# Reading mutations at a nanobody interface: PilT protein domain protein

The target is a bacterial PilT protein domain protein.

Target, numbered sequentially from its first residue: MNEKTPAIFLDTDVILDLLLKREPHFISARTLFARIETGQIQGFTSALVLWNIYYLVEKYASRKIARARVAKLRILLSILPVDDRIIEQALQSDIKDFEDAVQLFAARSQGIQTLITRNKKDYPKAEIQVMTPREFLETLYSAG

Starting binder, a nanobody numbered the same way: EVQLVESGGGLVQAGGSLRLSCVASGIISEFSPMAWYRQPPGNERDWVATILGDETDYADSVKGRFTVSRDNAKNTLYLQMNSLEPEDTATYYCWDDYNQIWGQGTLVTVSS

Backbone model:
Amino acid sequence: MNEKTPAIFLDTDVILDLLLKREPHFISARTLFARIETGQIQGFTSALVLWNIYYLVEKYASRKIARARVAKLRILLSILPVDDRIIEQALQSDIKDFEDAVQLFAARSQGIQTLITRNKKDYPKAEIQVMTPREFLETLYSAG
Amino acid sequence: EVQLVESGGGLVQAGGSLRLSCVASGIISEFSPMAWYRQPPGNERDWVATILGDETDYADSVKGRFTVSRDNAKNTLYLQMNSLEPEDTATYYCWDDYNQIWGQGTLVTVSS
């Protein structure tokens, strides 16, 4: 097993930055996903994130495009379950946005130690590493 | 205050080659991506290529024809464009992710 492959959880906004080409964040997101595509990084997200991606892409574009985008994402990323315990933990947390809380506890429930987000302030007291895409990429390239 | 200045654009016949340069006037980071984008006439700016360290990435439409590289000693990003097609006609922009800035652009026109 390749136990040294970095494992990261991607929040909704990072995935949207890629899919919607949202500047100034697109290049960092694209660079991160290029590494996931080649297997140099193992990428995770949750079923809730995919539901939100589907909803937003259907709203902005079409059902056909939303289905295609989510289908590709589930091939590329490992999808973590969200069960009742995760919901309970999210409801009892200090995190203001409920989706963010669910994402954090989904990642923690599977031992993922790094959550990637645009806004680290959204995950107070996360008890795992919370990094931006640019910060994470810097650790990979500076480590060599 | 960092500025990016692109150069090397011009008129070229289909099948030809051009090399674009992007010179930075200040500190850039080799640990952050730099990229080329292009904006065809009447269209939105679209991603072309990215470089971070020795790693490169390309849009499907340019793979095998374009090569991005950088010379850190000269603070310069390059885009070698080969086998140019009329569809490559655009204003080409340099992006520095570390400083979050665009260059001014250089026009490439590919004629048949």

Every structure and every outcome here is computed rather than measured, and any of them could be mistaken.

## 1. Asp97 to Leu

If you tried Asp97 to Leu in the binder's third binding loop (CDR3), what outcome for binding would you anticipate?

Prediction: A decline. The mutation swaps a negatively charged side chain for a greasy, uncharged one. Neither the starting design nor this mutant settles into a reliable modelled pose, so there is no trustworthy contact at position 97 to compare, before or after. The loss of charge may matter, but the models cannot show how. The starting design remains the incumbent.

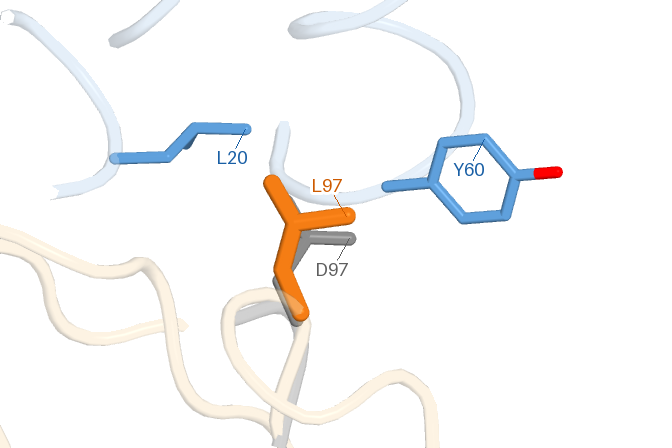
Asp97 to Leu in close-up, with the old side chain gray, the new one orange, and the target's Leu20 and Tyr60 blue. These views use one predicted model apiece and draw its polar contacts as dashes; only those that persist from model to model count as bonds in the text.

## 2. Ala35 to Ile

Assuming the Ala35 to Ile variant were built, would it beat the incumbent at binding the target?

Prediction: Probably not; it would fall short. Ala35 belongs to the first binding loop (CDR1). Both side chains are nonpolar, so the main change is size: isoleucine is considerably bulkier. Crowding is a possible reason for the predicted loss, but with no dependable pose on either side of the mutation, it stays a guess. The starting design is still the one to beat.

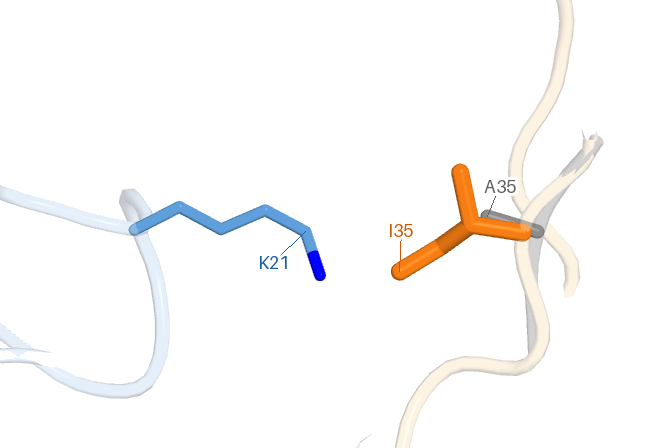
Ala35 to Ile in close-up, drawn with the target's Lys21.

## 3. Asp57 to Ser

What's the likely effect of Asp57 to Ser, in the second binding loop (CDR2)?

Prediction: Likely a loss in binding. Serine is smaller than aspartate and still polar, but it carries no charge. If Asp57 faces a positive region of the target, giving up its negative charge would cost something. That is only an inference, because the modelling gives no firm contacts for either version. The incumbent does not change.

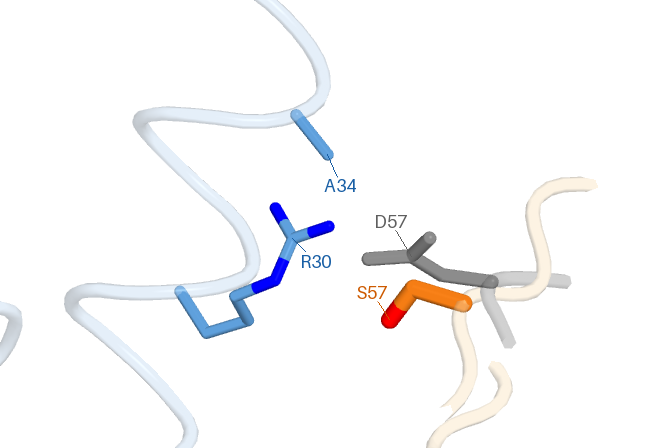
Asp57 to Ser in close-up, drawn with the target's Arg30 and Ala34.

## 4. Leu52 to Ile

Would you please tell me where the Leu52 to Ile variant stands relative to the incumbent in terms of binding the target?

Prediction: Behind the reference. This is a gentle mutation in CDR2: leucine and isoleucine have the same number of atoms and are both nonpolar, differing only in where the side chain branches. Such a small change gives no obvious chemical reason for a decline, and without a reliable pose the contacts offer none either. The starting design, with Leu52, carries on.

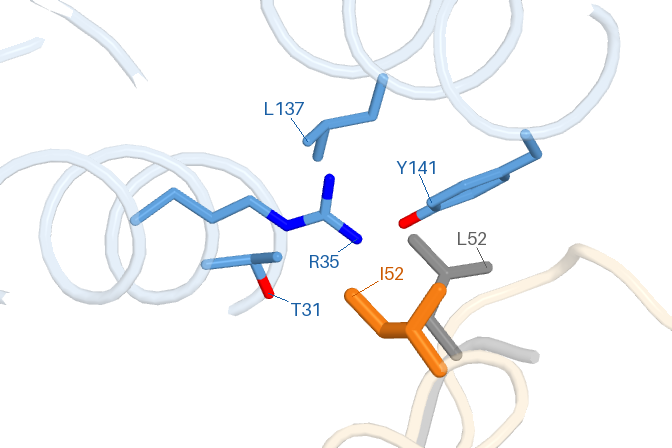
Leu52 to Ile in close-up, drawn with the target's Thr31, Arg35, Leu137 and Tyr141.

## 5. Tyr98 to Asn

Does Tyr98 to Asn weaken the interaction between the binder and the target?

Prediction: Yes, it weakens the interaction. In CDR3, a large aromatic side chain gives way to a small, polar, uncharged one. It is tempting to blame the missing ring, but no confident contact of Tyr98 supports that, and asparagine shows none of its own. The result goes unexplained, and Tyr98 stays in the incumbent.

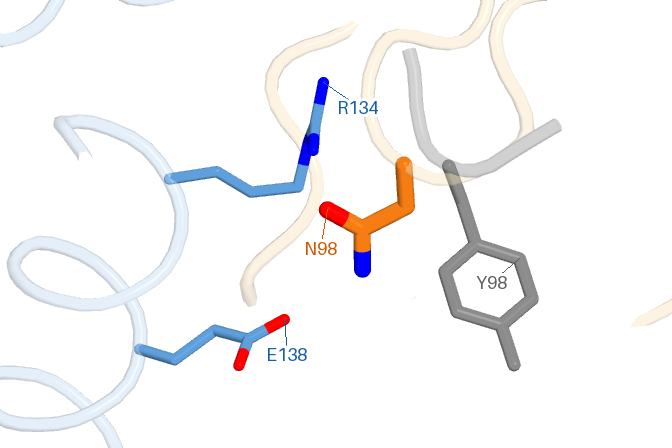
Tyr98 to Asn in close-up, drawn with the target's Arg134 and Glu138.

## 6. Tyr98 to Arg

If you tried Tyr98 to Arg in the binder, what outcome for binding would you anticipate?

Prediction: An improvement. The position is the same as in the previous mutant, but the newcomer is long and positively charged. Tyr98 has no dependable modelled contact, whereas Arg98 is modelled in a salt bridge with the target's Glu138. The likely reason is simple attraction between opposite charges, which neither tyrosine nor asparagine can supply. The Arg98 mutant becomes the new incumbent.

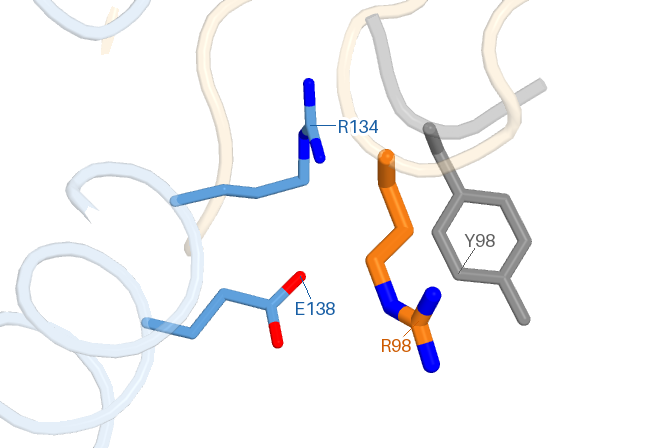
Tyr98 to Arg in close-up, drawn with the target's Arg134 and Glu138.

## 7. Leu52 to Trp

Assuming the Leu52 to Trp variant were built on the Arg98 design, would it beat the incumbent at binding the target?

Prediction: Probably not; it would fall well short. In the incumbent's model, the binder's Leu52 nestles against the target's Tyr141. Tryptophan is also nonpolar in character, but much larger, and with it the modelling no longer finds a trustworthy pose. One plausible reading is that the site has no room for so much bulk. The incumbent keeps Leu52.

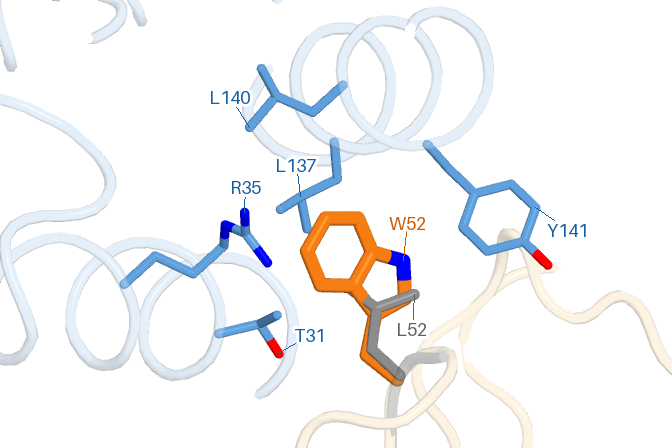
Leu52 to Trp in close-up, drawn with the target's Thr31, Arg35, Leu137, Leu140 and Tyr141.

## 8. Ser32 to Leu with Thr50 to Gly

What's the likely effect of making Ser32 to Leu in CDR1 and Thr50 to Gly in CDR2 together?

Prediction: Likely a large loss in binding. In the incumbent, Ser32 is modelled hydrogen bonding to the target's Glu138, while Thr50 makes only slight contact with the target's Ile27 and Thr31. The double mutant has no reliable pose. Leucine's side chain cannot hydrogen bond, which may contribute, but the two mutations arrive together and the blame cannot be divided between them. Neither is carried forward.

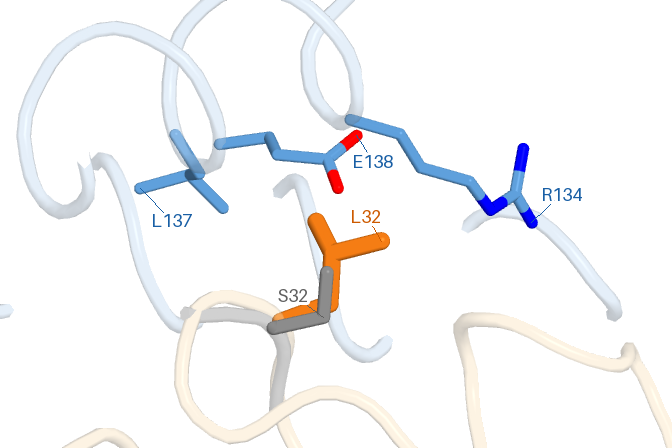
Ser32 to Leu in close-up, drawn with the target's Arg134, Leu137 and Glu138.

## 9. Leu52 to Gly

Would you please tell me where the Leu52 to Gly variant stands relative to the incumbent in terms of binding the target?

Prediction: Far behind the reference. Where tryptophan adds bulk at position 52, glycine removes the side chain altogether. Leu52's modelled contact with the target's Tyr141 has nothing to replace it, and no confident pose emerges. The probable reason is the lost nonpolar surface. The incumbent again keeps Leu52.

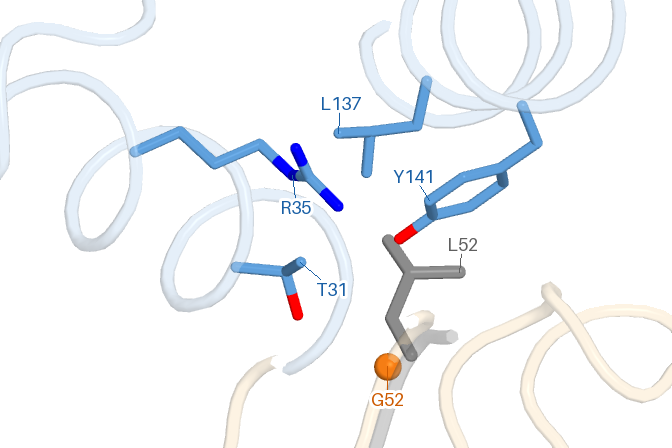
Leu52 to Gly in close-up, drawn with the target's Thr31, Arg35, Leu137 and Tyr141.

## 10. Arg98 to Ser

Does Arg98 to Ser weaken the interaction between the binder and the target?

Prediction: Yes, it weakens the interaction. Arg98 is the residue modelled in a salt bridge with the target's Glu138. Serine is short and uncharged, so it cannot form one, and the mutant has no dependable pose. This fits the idea that a positive charge is useful here, opposite a negative residue of the target. Arg98 stays.

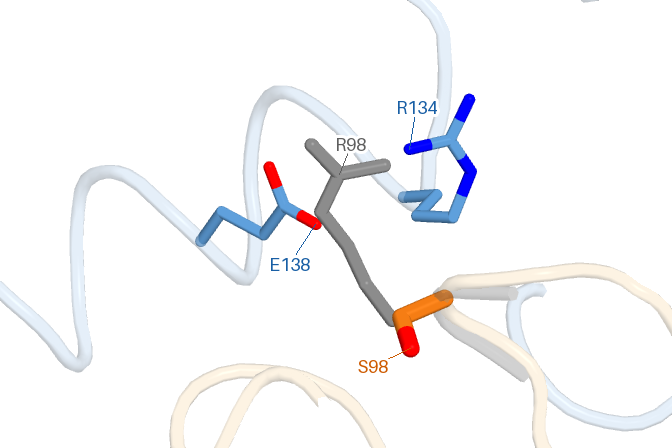
Arg98 to Ser in close-up, drawn with the target's Arg134 and Glu138.

## 11. Leu52 to Ile, with Arg98 in place

If you tried Leu52 to Ile again, this time in the Arg98 design, what outcome for binding would you anticipate?

Prediction: An improvement. The same mutation falls short in the starting design, so its effect seems to depend on its surroundings. Here Leu52 touches the target's Tyr141, and Ile52 keeps that contact while adding one with the target's Thr31. The extra contact is a reasonable explanation, though not a proven one. The mutant with Ile52 and Arg98 takes over as incumbent.

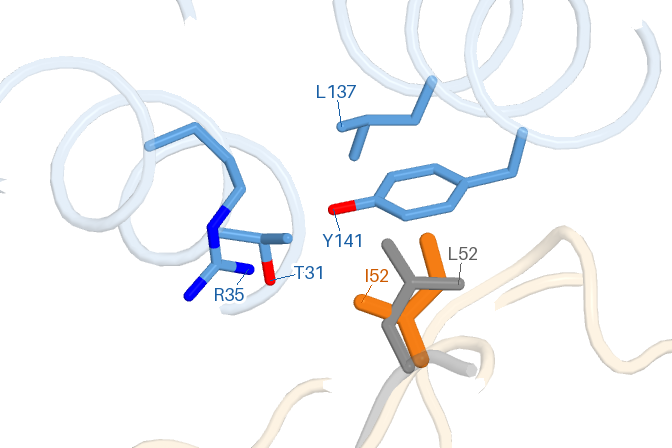
Leu52 to Ile in the Arg98 design, drawn with the target's Thr31, Arg35, Leu137 and Tyr141.

## 12. Pro33 to Lys

Assuming the Pro33 to Lys variant were built, would it beat the incumbent at binding the target?

Prediction: Probably not; it would fall far short. Pro33, in CDR1, is modelled against the target's Ile27, Thr31 and Leu137, a largely nonpolar neighbourhood. Lysine brings a long side chain with a positive charge, and the confident pose disappears. A charge placed among greasy neighbours is the likely problem. Pro33 remains.

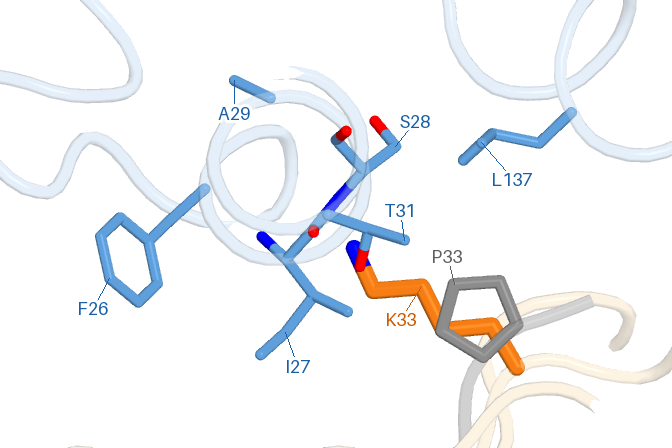
Pro33 to Lys in close-up, drawn with the target's Phe26, Ile27, Ser28, Ala29, Thr31 and Leu137.

## 13. Ile52 to Val

What's the likely effect of Ile52 to Val?

Prediction: Likely a loss in binding. Valine resembles isoleucine but is one carbon smaller. In the model, Val52 still rests against the target's Tyr141 but no longer reaches Thr31. Nearby, the binder's Glu55 also loses its packing against Tyr141. The smaller side chain probably leaves the contact less well filled. Ile52 holds its place in the incumbent.

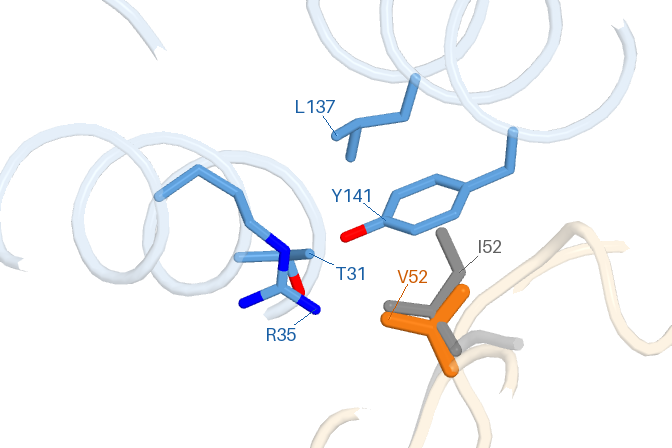
Ile52 to Val in close-up, drawn with the target's Thr31, Arg35, Leu137 and Tyr141.

## 14. Thr50 to Tyr

Would you please tell me where the Thr50 to Tyr variant stands relative to the incumbent in terms of binding the target?

Prediction: Far behind the reference. Thr50 makes only glancing contact with the target's Ile27 and Thr31, which might suggest space for something larger. Yet with tyrosine in its place the model has no reliable pose. Tyrosine's size is the likeliest obstacle, although no contacts remain to confirm it. The incumbent keeps Thr50.

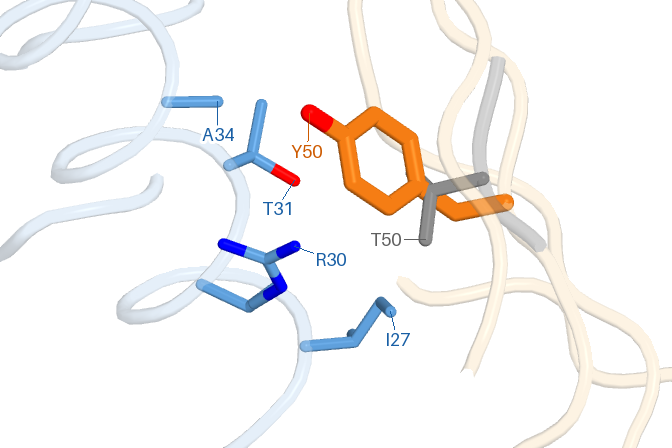
Thr50 to Tyr in close-up, drawn with the target's Ile27, Arg30, Thr31 and Ala34.

## 15. Thr50 to Pro

Does Thr50 to Pro weaken the interaction between the binder and the target?

Prediction: No, the interaction tightens. Proline is compact and nonpolar. In place of threonine's light touch on Ile27 and Thr31, Pro50 is modelled packing firmly against the target's Ile27. The binder's Trp47 gives up its own contact with Ile27, so the change is a trade rather than a pure gain. A small nonpolar side chain meeting a nonpolar residue plausibly accounts for the benefit. The Pro50 mutant is the new incumbent.

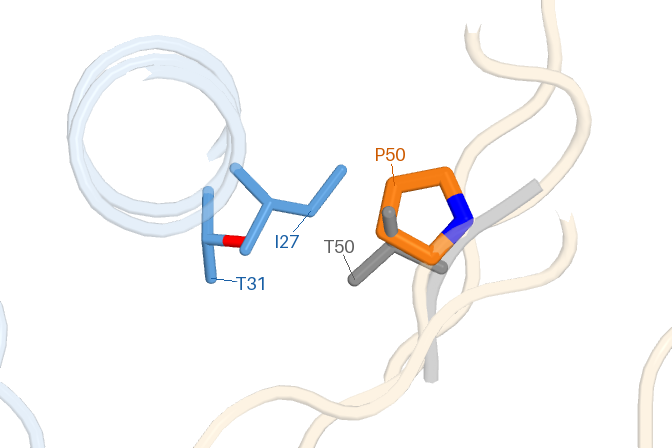
Thr50 to Pro in close-up, drawn with the target's Ile27 and Thr31.

## 16. Phe31 to Pro with Pro33 to Ile

If you tried Phe31 to Pro and Pro33 to Ile together, both in CDR1, what outcome for binding would you anticipate?

Prediction: An improvement. Phe31 lies against the target's Tyr141 and Ser142; Pro31 keeps both and adds Glu138. Pro33 touches the target's Thr31 and Leu137; Ile33 keeps Leu137 and exchanges Thr31 for Ser28.

Other binder residues shift too. The backbones of Glu55 and Asp97 gain hydrogen bonds to the target's Arg35 and Arg134, and Asp57 now packs against Ala34. In return, Ser32 loses its hydrogen bond to Glu138, Ile52 its contact with Thr31, and Trp95 its contact with Ile27. The new contacts may outweigh the lost ones, but the models cannot say which mutation deserves the credit. Both are carried forward in the new incumbent.

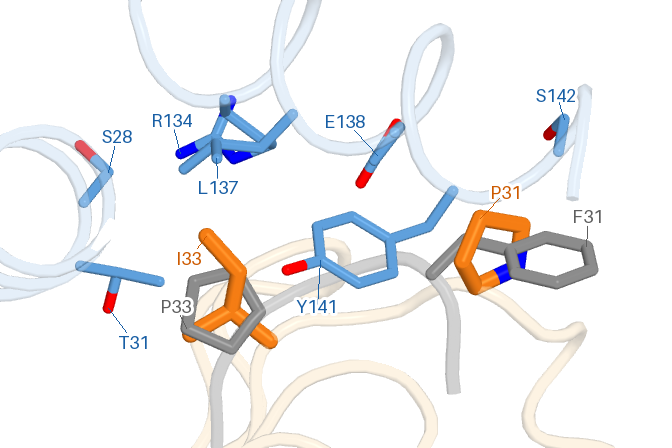
Phe31 to Pro and Pro33 to Ile in close-up, drawn with the target's Ser28, Thr31, Arg134, Leu137, Glu138, Tyr141 and Ser142.

## 17. Asp97 to Pro

Assuming the Asp97 to Pro variant were built, would it beat the incumbent at binding the target?

Prediction: Probably not; it would fall far short. In the incumbent, Asp97 is modelled in a salt bridge with the target's Arg134, with a backbone hydrogen bond to the same residue and packing against Ile27. Proline has no charge, so the salt bridge cannot survive, and the mutant has no confident pose. Losing that charge is the likely reason, in keeping with the decline predicted for leucine here. The incumbent stands.

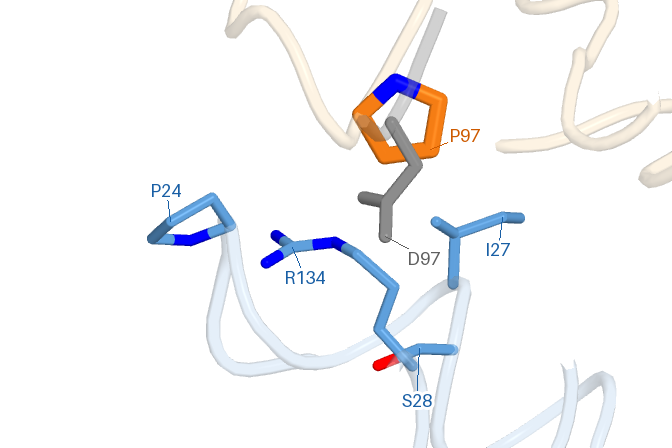
Asp97 to Pro in close-up, drawn with the target's Pro24, Ile27, Ser28 and Arg134.

## The overall best design

The best design is the mutant that brings in Pro31 and Ile33, on top of Pro50, Ile52 and Arg98. It is predicted to bind far better than the starting design, and its modelled interface is confident.

Final binder: EVQLVESGGGLVQAGGSLRLSCVASGIISEPSIMAWYRQPPGNERDWVAPIIGDETDYADSVKGRFTVSRDNAKNTLYLQMNSLEPEDTATYYCWDDRNQIWGQGTLVTVSS

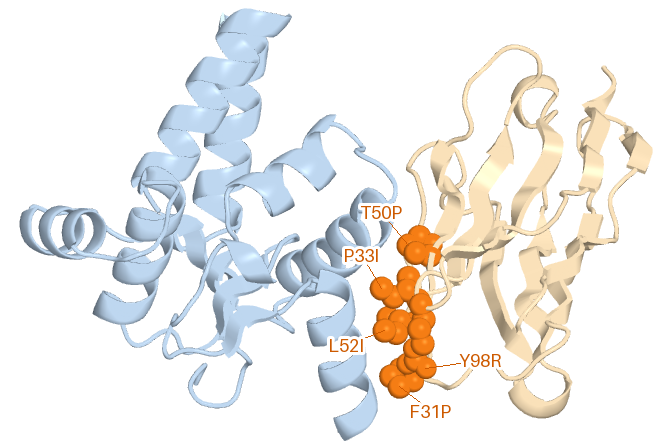
The whole final complex, with the target pale blue, the binder pale orange, and the side chains that differ from the start shown as orange spheres.

## What this target wants from a binder

The predictions favor a binder that combines compact nonpolar contacts with well-placed charges. The target offers a nonpolar and aromatic surface, notably Ile27, Leu137 and Tyr141, bordered by charged residues.

At binder position 52, a mid-sized nonpolar side chain suits best. Isoleucine leads once Arg98 is present, valine and leucine trail it, and glycine and tryptophan fare far worse. Position 50 favors compact proline over threonine, and tyrosine looks too large. Glycine there is tested only alongside another mutation, so it remains unjudged. At position 33, lysine is best avoided. Ile33 and Pro31 do well as a pair, but their separate contributions are unknown.

Charge matters most clearly in CDR3. Position 98 favors arginine, opposite the target's Glu138, over tyrosine, asparagine or serine. Position 97 favors aspartate, opposite Arg134, over leucine or proline. In the final model, the binder's Glu55, Asp57 and Asp46 likewise pair with the target's Arg35, Arg30 and Lys21. Of these three, only Asp57 is tested, and serine there is predicted to be worse. Ala35, which sits against Ile27 in the final model, also seems better left small.

The predictions therefore advise against oversized side chains at positions 50 and 52, a positive charge at position 33, and the loss of the charges at positions 97 and 98. They also suggest retesting mild mutations when the background changes, as Leu52 to Ile shows.